Mutational analysis of an antibody Fv against a clostridial helix-turn-helix protein

The target was a helix-turn-helix domain-containing protein from Clostridia, possibly a single domain of a larger protein. Its site combined helices and loops, with hydrophobic side chains alongside charged ones.

Target sequence: MDAAGLGNRIHEVRRRAGISSDKLAELCDVGAVHIRKIESGSKVPSIQLFTRICNALQISPHYLLQDSLNGEITQG

Starting Fv: VH: EVQLQQSGPELEKPGASVKISCKASGYTFTNYYMNWVKQSNGKSLEWIGNIYPKFDIISYNQKFKGRATLTVDKSSSTAYMQLKSLTSEDSAVYYCARLIIELMGMDYWGQGTTLTVSS VL: DIQMTQSPASLSASVGETVTITCRASKNIRKFLAWYQQKQGKSPQLLVYNANNLAEGVPSRFSGSGSGTQFSLKINSLQPEDFGSYYCQHGDELPLTFGGGTKLEIK

Predicted structure:
Amino acid sequence: MDAAGLGNRIHEVRRRAGISSDKLAELCDVGAVHIRKIESGSKVPSIQLFTRICNALQISPHYLLQDSLNGEITQG
Amino acid sequence: EVQLQQSGPELEKPGASVKISCKASGYTFTNYYMNWVKQSNGKSLEWIGNIYPKFDIISYNQKFKGRATLTVDKSSSTAYMQLKSLTSEDSAVYYCARLIIELMGMDYWGQGTTLTVSS
Amino acid sequence: DIQMTQSPASLSASVGETVTITCRASKNIRKFLAWYQQKQGKSPQLLVYNANNLAEGVPSRFSGSGSGTQFSLKINSLQPEDFGSYYCQHGDELPLTFGGGTKLEIK
């Protein structure tokens, strides 16, 4: 898992959407410090929190995780 | 099948207000950012702001902050843009457009609403 | 705000020719650049997103390229329906801003 890559993509999508870290934390029902740690890569979100982040930002899980995935999922 | 249907042309006097509507169909309205764009003289495009209907998250271009107000009616899948204190420089075509956040691009646009402000 | 400088402002070309339109950003916008086509009297339509990906239904004669601050839209083998105006737009931060447009006219 590329935690720094995931955190950076969450940060950049949030910034482009015009959403503060405090607002994202509110939408995801977590503390703002938790969001900042995720964005810096020092914490990896649970599946449940990751899902809430995707919904709050209206962003696909694939977009956020692409640095942790190889460019091609195994063939058949 | 995604369609954005805007309200008809507006003729107003300086100092008045106008409210333009944009009715969405063919997709889940609350899941996408709705943007408003001004086109002046058939050329210049300016982003006014956007609204994410699911959580009522609104961002404005600073140029329009305080004069433009973006709202939605979720039950009718309709977005609204109100512009106050009109001047002749507000004469333009106004578009609503759906934004795909992953692309930061507007993939469907309304047909445009012409606003004319004259004394 | 990020300024988008688009050139040329107008361009005349014949059917079958290849043309290139350029767009320069005032700061690094990575690949967050979209291109739109606007035909006379119509609303803009998305052609390219993320600098080099064609939107659904866009013919392969269109191609986008670039990253950072320099971007191009290339139209191979112009068709009659390609004449109109073209705009770039950055999406790296808010506010979104557009280039000044390029009017592509038939020669």

Numbering is sequential along each chain, with H: marking the heavy chain, L: the light chain, and no prefix the target. All structures and effects on binding were computed from modelled interfaces, not measured.

Initially, the heavy chain covered A17, I19, L27 and the stretch from N55 to Y63, while the light chain faced E12, R15 and R16. Each variant was built from and compared with the reference, the best design up to that point.

With H:Y33I, predicted binding stayed put. Isoleucine lay against A17 as tyrosine had, suggesting that this CDR-H1 contact did not require a ring. Small gains at A56 and K23 came with the loss of the contact between H:I101 and I59, and the reference was unchanged.

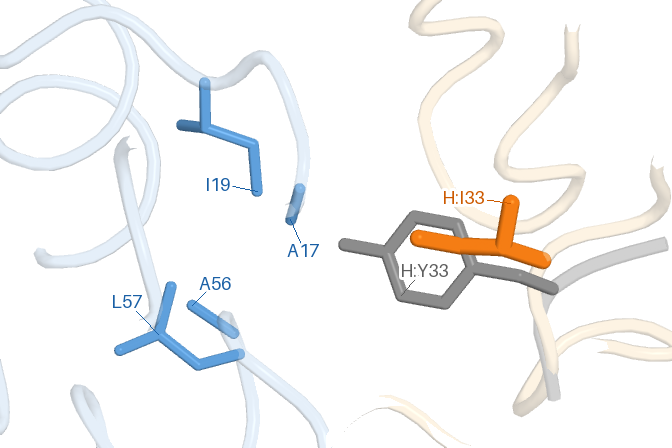
H:Y33I near A17, I19, A56 and L57, with the old side chain gray, the new one orange and target residues blue. These views use one predicted model apiece and draw its polar contacts as dashes; the text goes by what most predictions agree on, which may be fewer bonds.

Applied together, H:N31E/H:Y33V/L:E93D were predicted to be highly detrimental. The original residues had provided a backbone hydrogen bond to Q58, contact with A17 and a salt bridge to R15, respectively. The variant could not be placed reliably on the target, and no single mutation could be blamed.

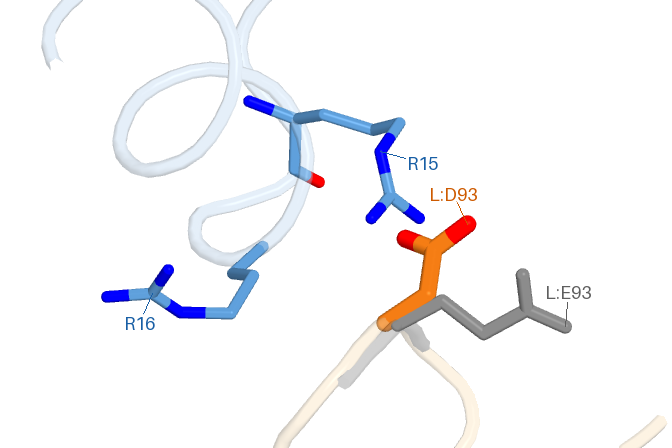
L:E93D beside R15 and R16, laid onto the earlier design's pose.

After H:N31S, the modelled complex was about as stable as before. The hydrogen bond to Q58 came from the binder's backbone, which probably explains why serine could preserve it. The mutation was not retained.

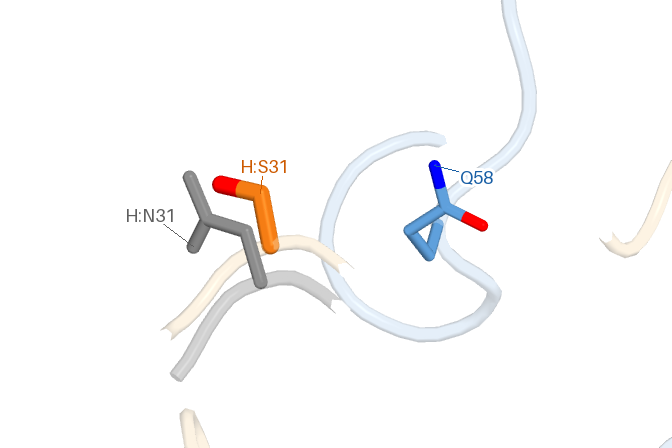
H:N31S beside Q58.

Adding H:Y33T was expected to make binding weaker, and the model gave no dependable arrangement of the complex. Since isoleucine had been tolerated, threonine was probably too small or too polar to replace tyrosine against the methyl group of A17.

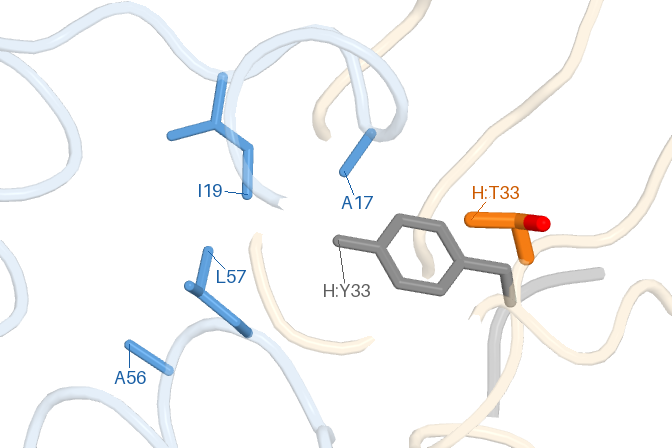
H:Y33T near A17, I19, A56 and L57.

With H:Y33F/H:S59Y/L:F32Y, predicted binding went up. H:F33 kept the A17 contact without a hydroxyl, and H:Y59 in CDR-H2 lay over G18, which serine had only grazed. L:Y32 in CDR-L1 stayed against R16 and added a hydrogen bond to it, while H:I57 reached K23. The individual contributions were unresolved, and all three mutations entered the reference.

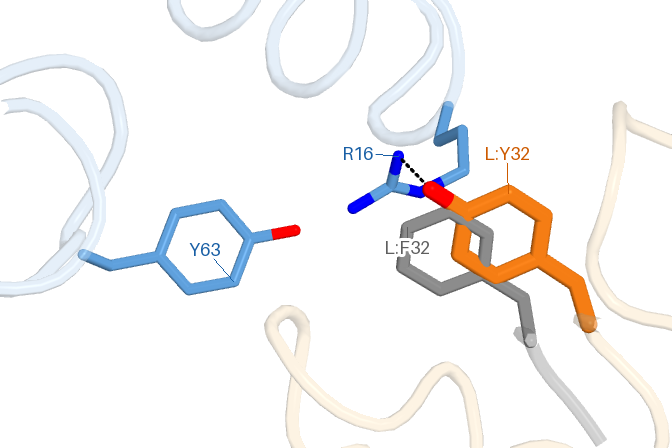
L:F32Y near R16 and Y63.

Applied to this new reference, H:I101L was predicted to be beneficial. This CDR-H3 residue kept its contacts with A17 and I59 and now also reached V13. Leucine branches farther from the backbone than isoleucine, which may have fitted this hydrophobic patch better. Hydrogen bonds also appeared from H:N31 to Q58, and from H:Y52 and H:K54 to the backbone of A56 and N55, respectively. The mutation was carried forward.

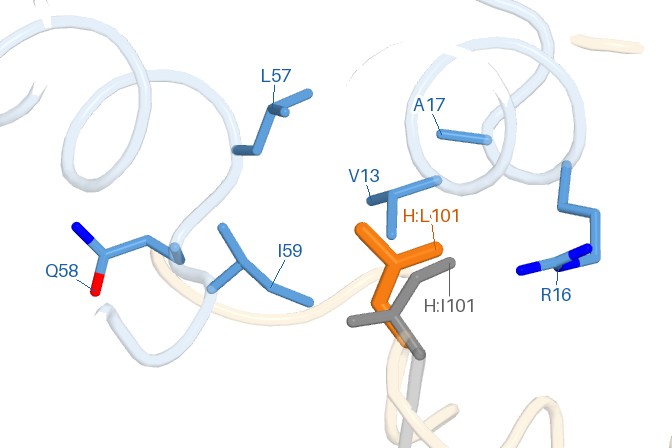
H:I101L among V13, R16, A17, L57, Q58 and I59.

Owing to H:Y52I/H:F55W, both in CDR-H2, the modelled complex strengthened. H:Y52 had hydrogen-bonded to the A56 backbone, whereas H:I52 made a hydrophobic contact with I19. H:W55 rested on L27 and A56 as phenylalanine had, but also supplied the bond to the A56 backbone, which its indole NH makes possible. The pair thus appeared to add packing without giving up that bond, although neither mutation was tested alone. Contacts with Q58 shifted from H:N31 to H:T30, H:F33 and H:K54, and the variant became the reference.

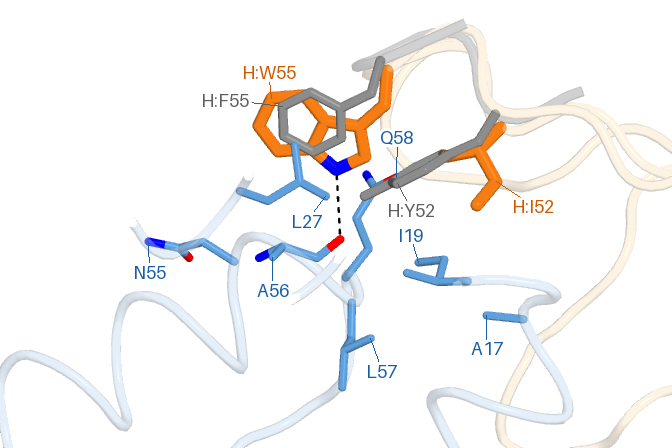
H:Y52I and H:F55W near A17, I19, L27, N55, A56, L57 and Q58.

The reversion L:Y32F was expected to make no real difference to binding. Tyrosine's hydrogen bond to R16 was already absent from the reference, and either ring lay against that arginine, so the hydroxyl seemed dispensable. Tyrosine was kept.

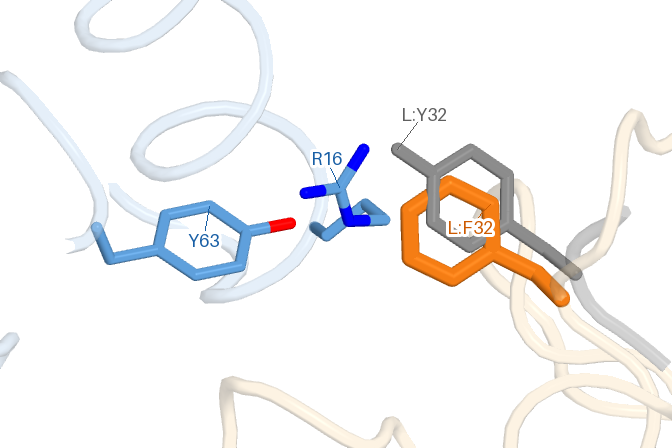
L:Y32F near R16 and Y63.

With L:R30Q, predicted binding held steady. The CDR-L1 arginine had formed a salt bridge with E12 but sat close to the like charges of R15 and R16, whereas glutamine only brushed R16. Losing attraction and repulsion together may have had little net effect. The reference stood.

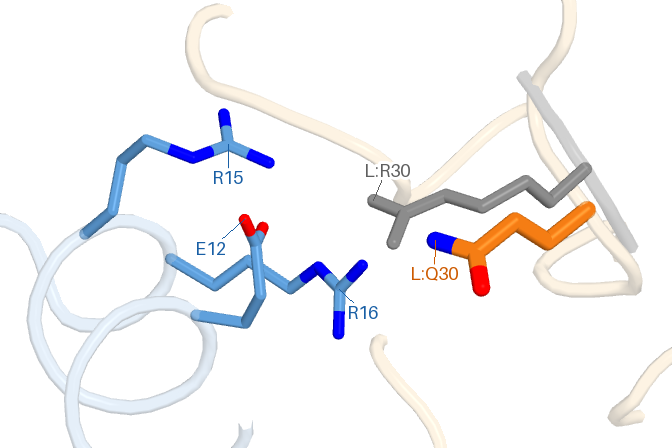
L:R30Q near E12, R15 and R16.

L:D92N, in CDR-L3, was predicted to be neutral for binding. The backbone hydrogen bond from this position to R15 disappeared, as did the neighbouring L:E93 salt bridge, while L:R30 no longer lay close to R15. These bonds apparently contributed little overall, and the mutation was not adopted.

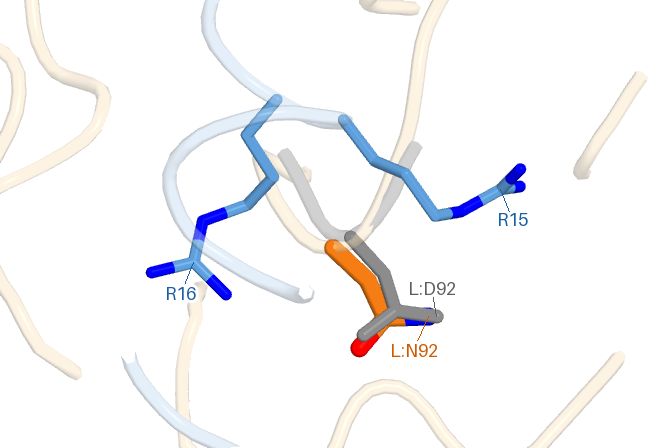
L:D92N beside R15 and R16.

Owing to H:I52R/H:L101N/L:G91D, the complex was predicted to weaken greatly, with no reliable binding mode. Charged or polar groups replaced the hydrophobic residues facing I19 and the V13, A17 and I59 patch, and aspartate replaced a glycine at the edge of R16. Burying polar groups could have been costly, but the causes were not separable.

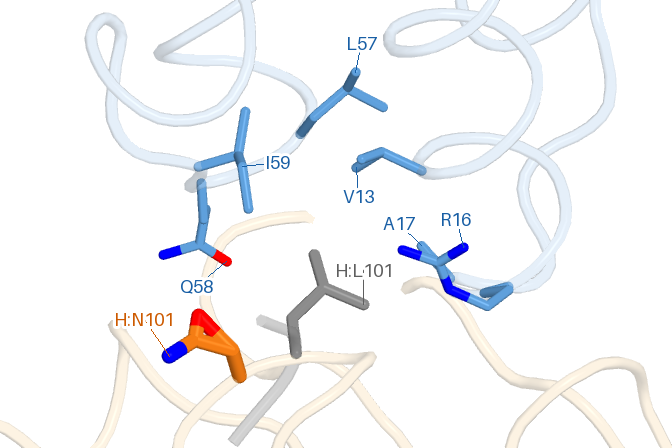
H:L101N among V13, R16, A17, L57, Q58 and I59, laid onto the earlier design's pose.

Adding H:Y59V/H:E102S/L:E93D was expected to loosen binding. H:V59 still covered G18 and L:D93 still paired with R15, although L:L94 lost contact with R16. In CDR-H3, H:S102 kept only the Y63 contact, giving up glutamate's contact with I59 and its hydrogen bond to the S60 backbone. The shorter reach of serine was a plausible cause, though it was not isolated. The variant was discarded.

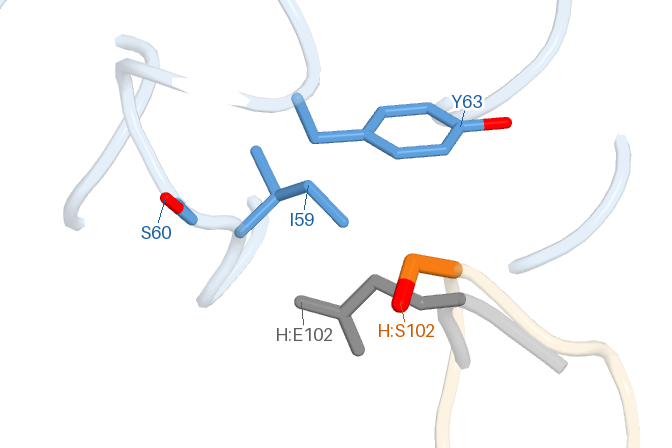
H:E102S near I59, S60 and Y63.

With L:R30K, predicted binding remained level. Lysine lost the E12 salt bridge and stayed near the positive charge of R16, while L:Y32 gained a hydrogen bond to Y63. As with glutamine, the salt bridge appeared unnecessary. Arginine remained in the reference.

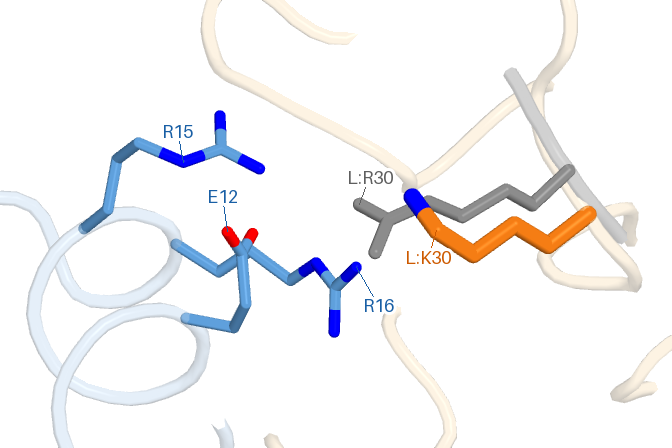
L:R30K near E12, R15 and R16.

The double reversion H:Y59S/L:Y32F was predicted to be neutral. Serine made only marginal contact with A17 and G18, and phenylalanine still lay against R16. This hinted that H:Y33F had mattered most in the earlier triple mutation, but the background had since changed. Both tyrosines were kept.

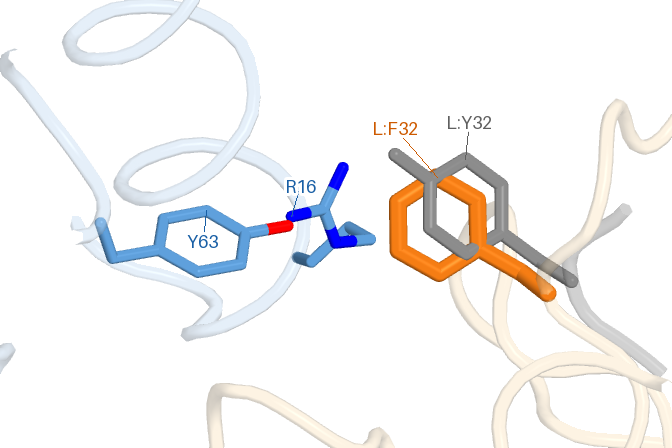
L:Y32F near R16 and Y63.

Owing to H:N50Y/H:L101F, the predicted interaction weakened sharply, and the Fv could not be positioned with confidence. H:N50 in CDR-H2 had just reached A17, which H:L101 also contacted along with V13 and I59. Two aromatic rings may have overcrowded this area, though either alone might have been responsible.

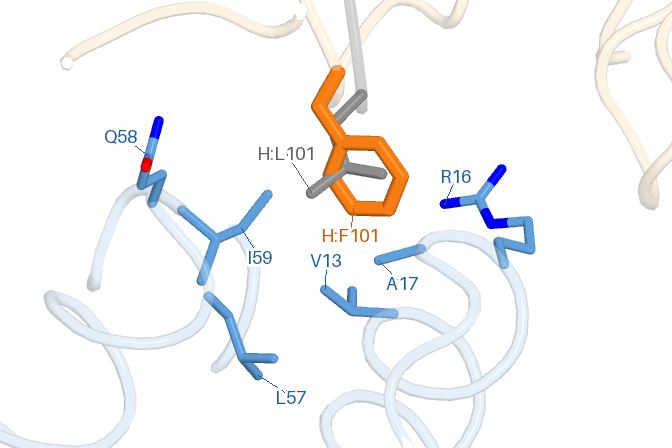
H:L101F among V13, R16, A17, L57, Q58 and I59.

Adding L:G91E/L:L94D in CDR-L3 was expected to make binding much weaker, and no trustworthy complex emerged. L:G91 had lain at the fringe of R16, and L:L94 against it. Although acids might seem suited to an arginine, the glycine position may have lacked room, or the leucine's nonpolar contact may have been needed.

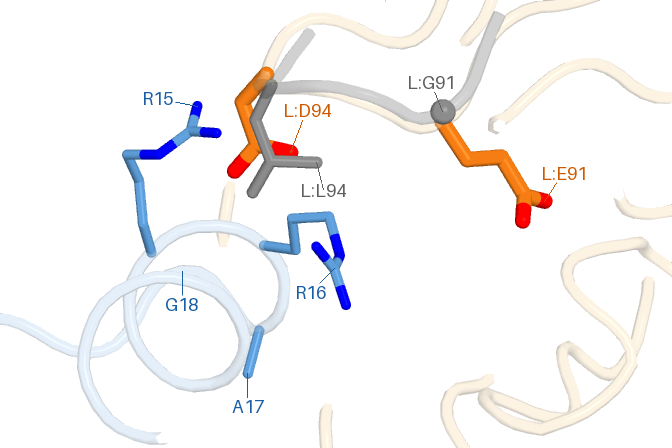
L:G91E and L:L94D near R15, R16, A17 and G18, laid onto the earlier design's pose.

The best design overall carried H:Y33F/H:Y52I/H:F55W/H:S59Y/H:I101L/L:F32Y. It had a confidently modelled interface and was predicted to bind far better than the starting Fv.

Final Fv: VH: EVQLQQSGPELEKPGASVKISCKASGYTFTNYFMNWVKQSNGKSLEWIGNIIPKWDIIYYNQKFKGRATLTVDKSSSTAYMQLKSLTSEDSAVYYCARLILELMGMDYWGQGTTLTVSS VL: DIQMTQSPASLSASVGETVTITCRASKNIRKYLAWYQQKQGKSPQLLVYNANNLAEGVPSRFSGSGSGTQFSLKINSLQPEDFGSYYCQHGDELPLTFGGGTKLEIK

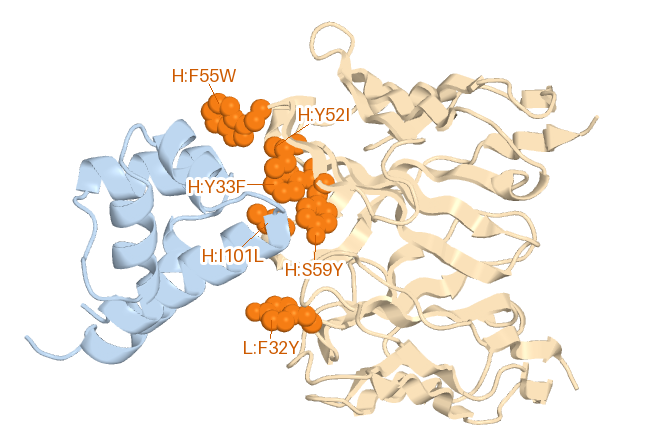
The final complex, with the target pale blue, the binder pale orange and side chains that differ from the start as orange spheres.

The predictions favored an interface carried by well-fitted hydrophobic residues of the heavy chain. These were leucine at H:101 against V13, A17 and I59, a sizeable nonpolar residue such as phenylalanine at H:33 against A17, and isoleucine at H:52 paired with tryptophan at H:55 to cover I19, L27 and A56. Hydrogen bonds to the target backbone accompanied this packing, and keeping glutamate at H:102 to reach S60 appeared prudent. Around R16, the predictions supported an aromatic ring at L:32 and the retention of L:G91 and L:L94, whereas H:59, L:30 and L:92 tolerated the alternatives tried in otherwise neutral variants. They disfavored a small polar residue at H:33 and, on the less direct evidence of combined mutations, polar or charged residues at H:52 and H:101, added aromatic bulk at H:50 and H:101, and extra acids at L:91 and L:94.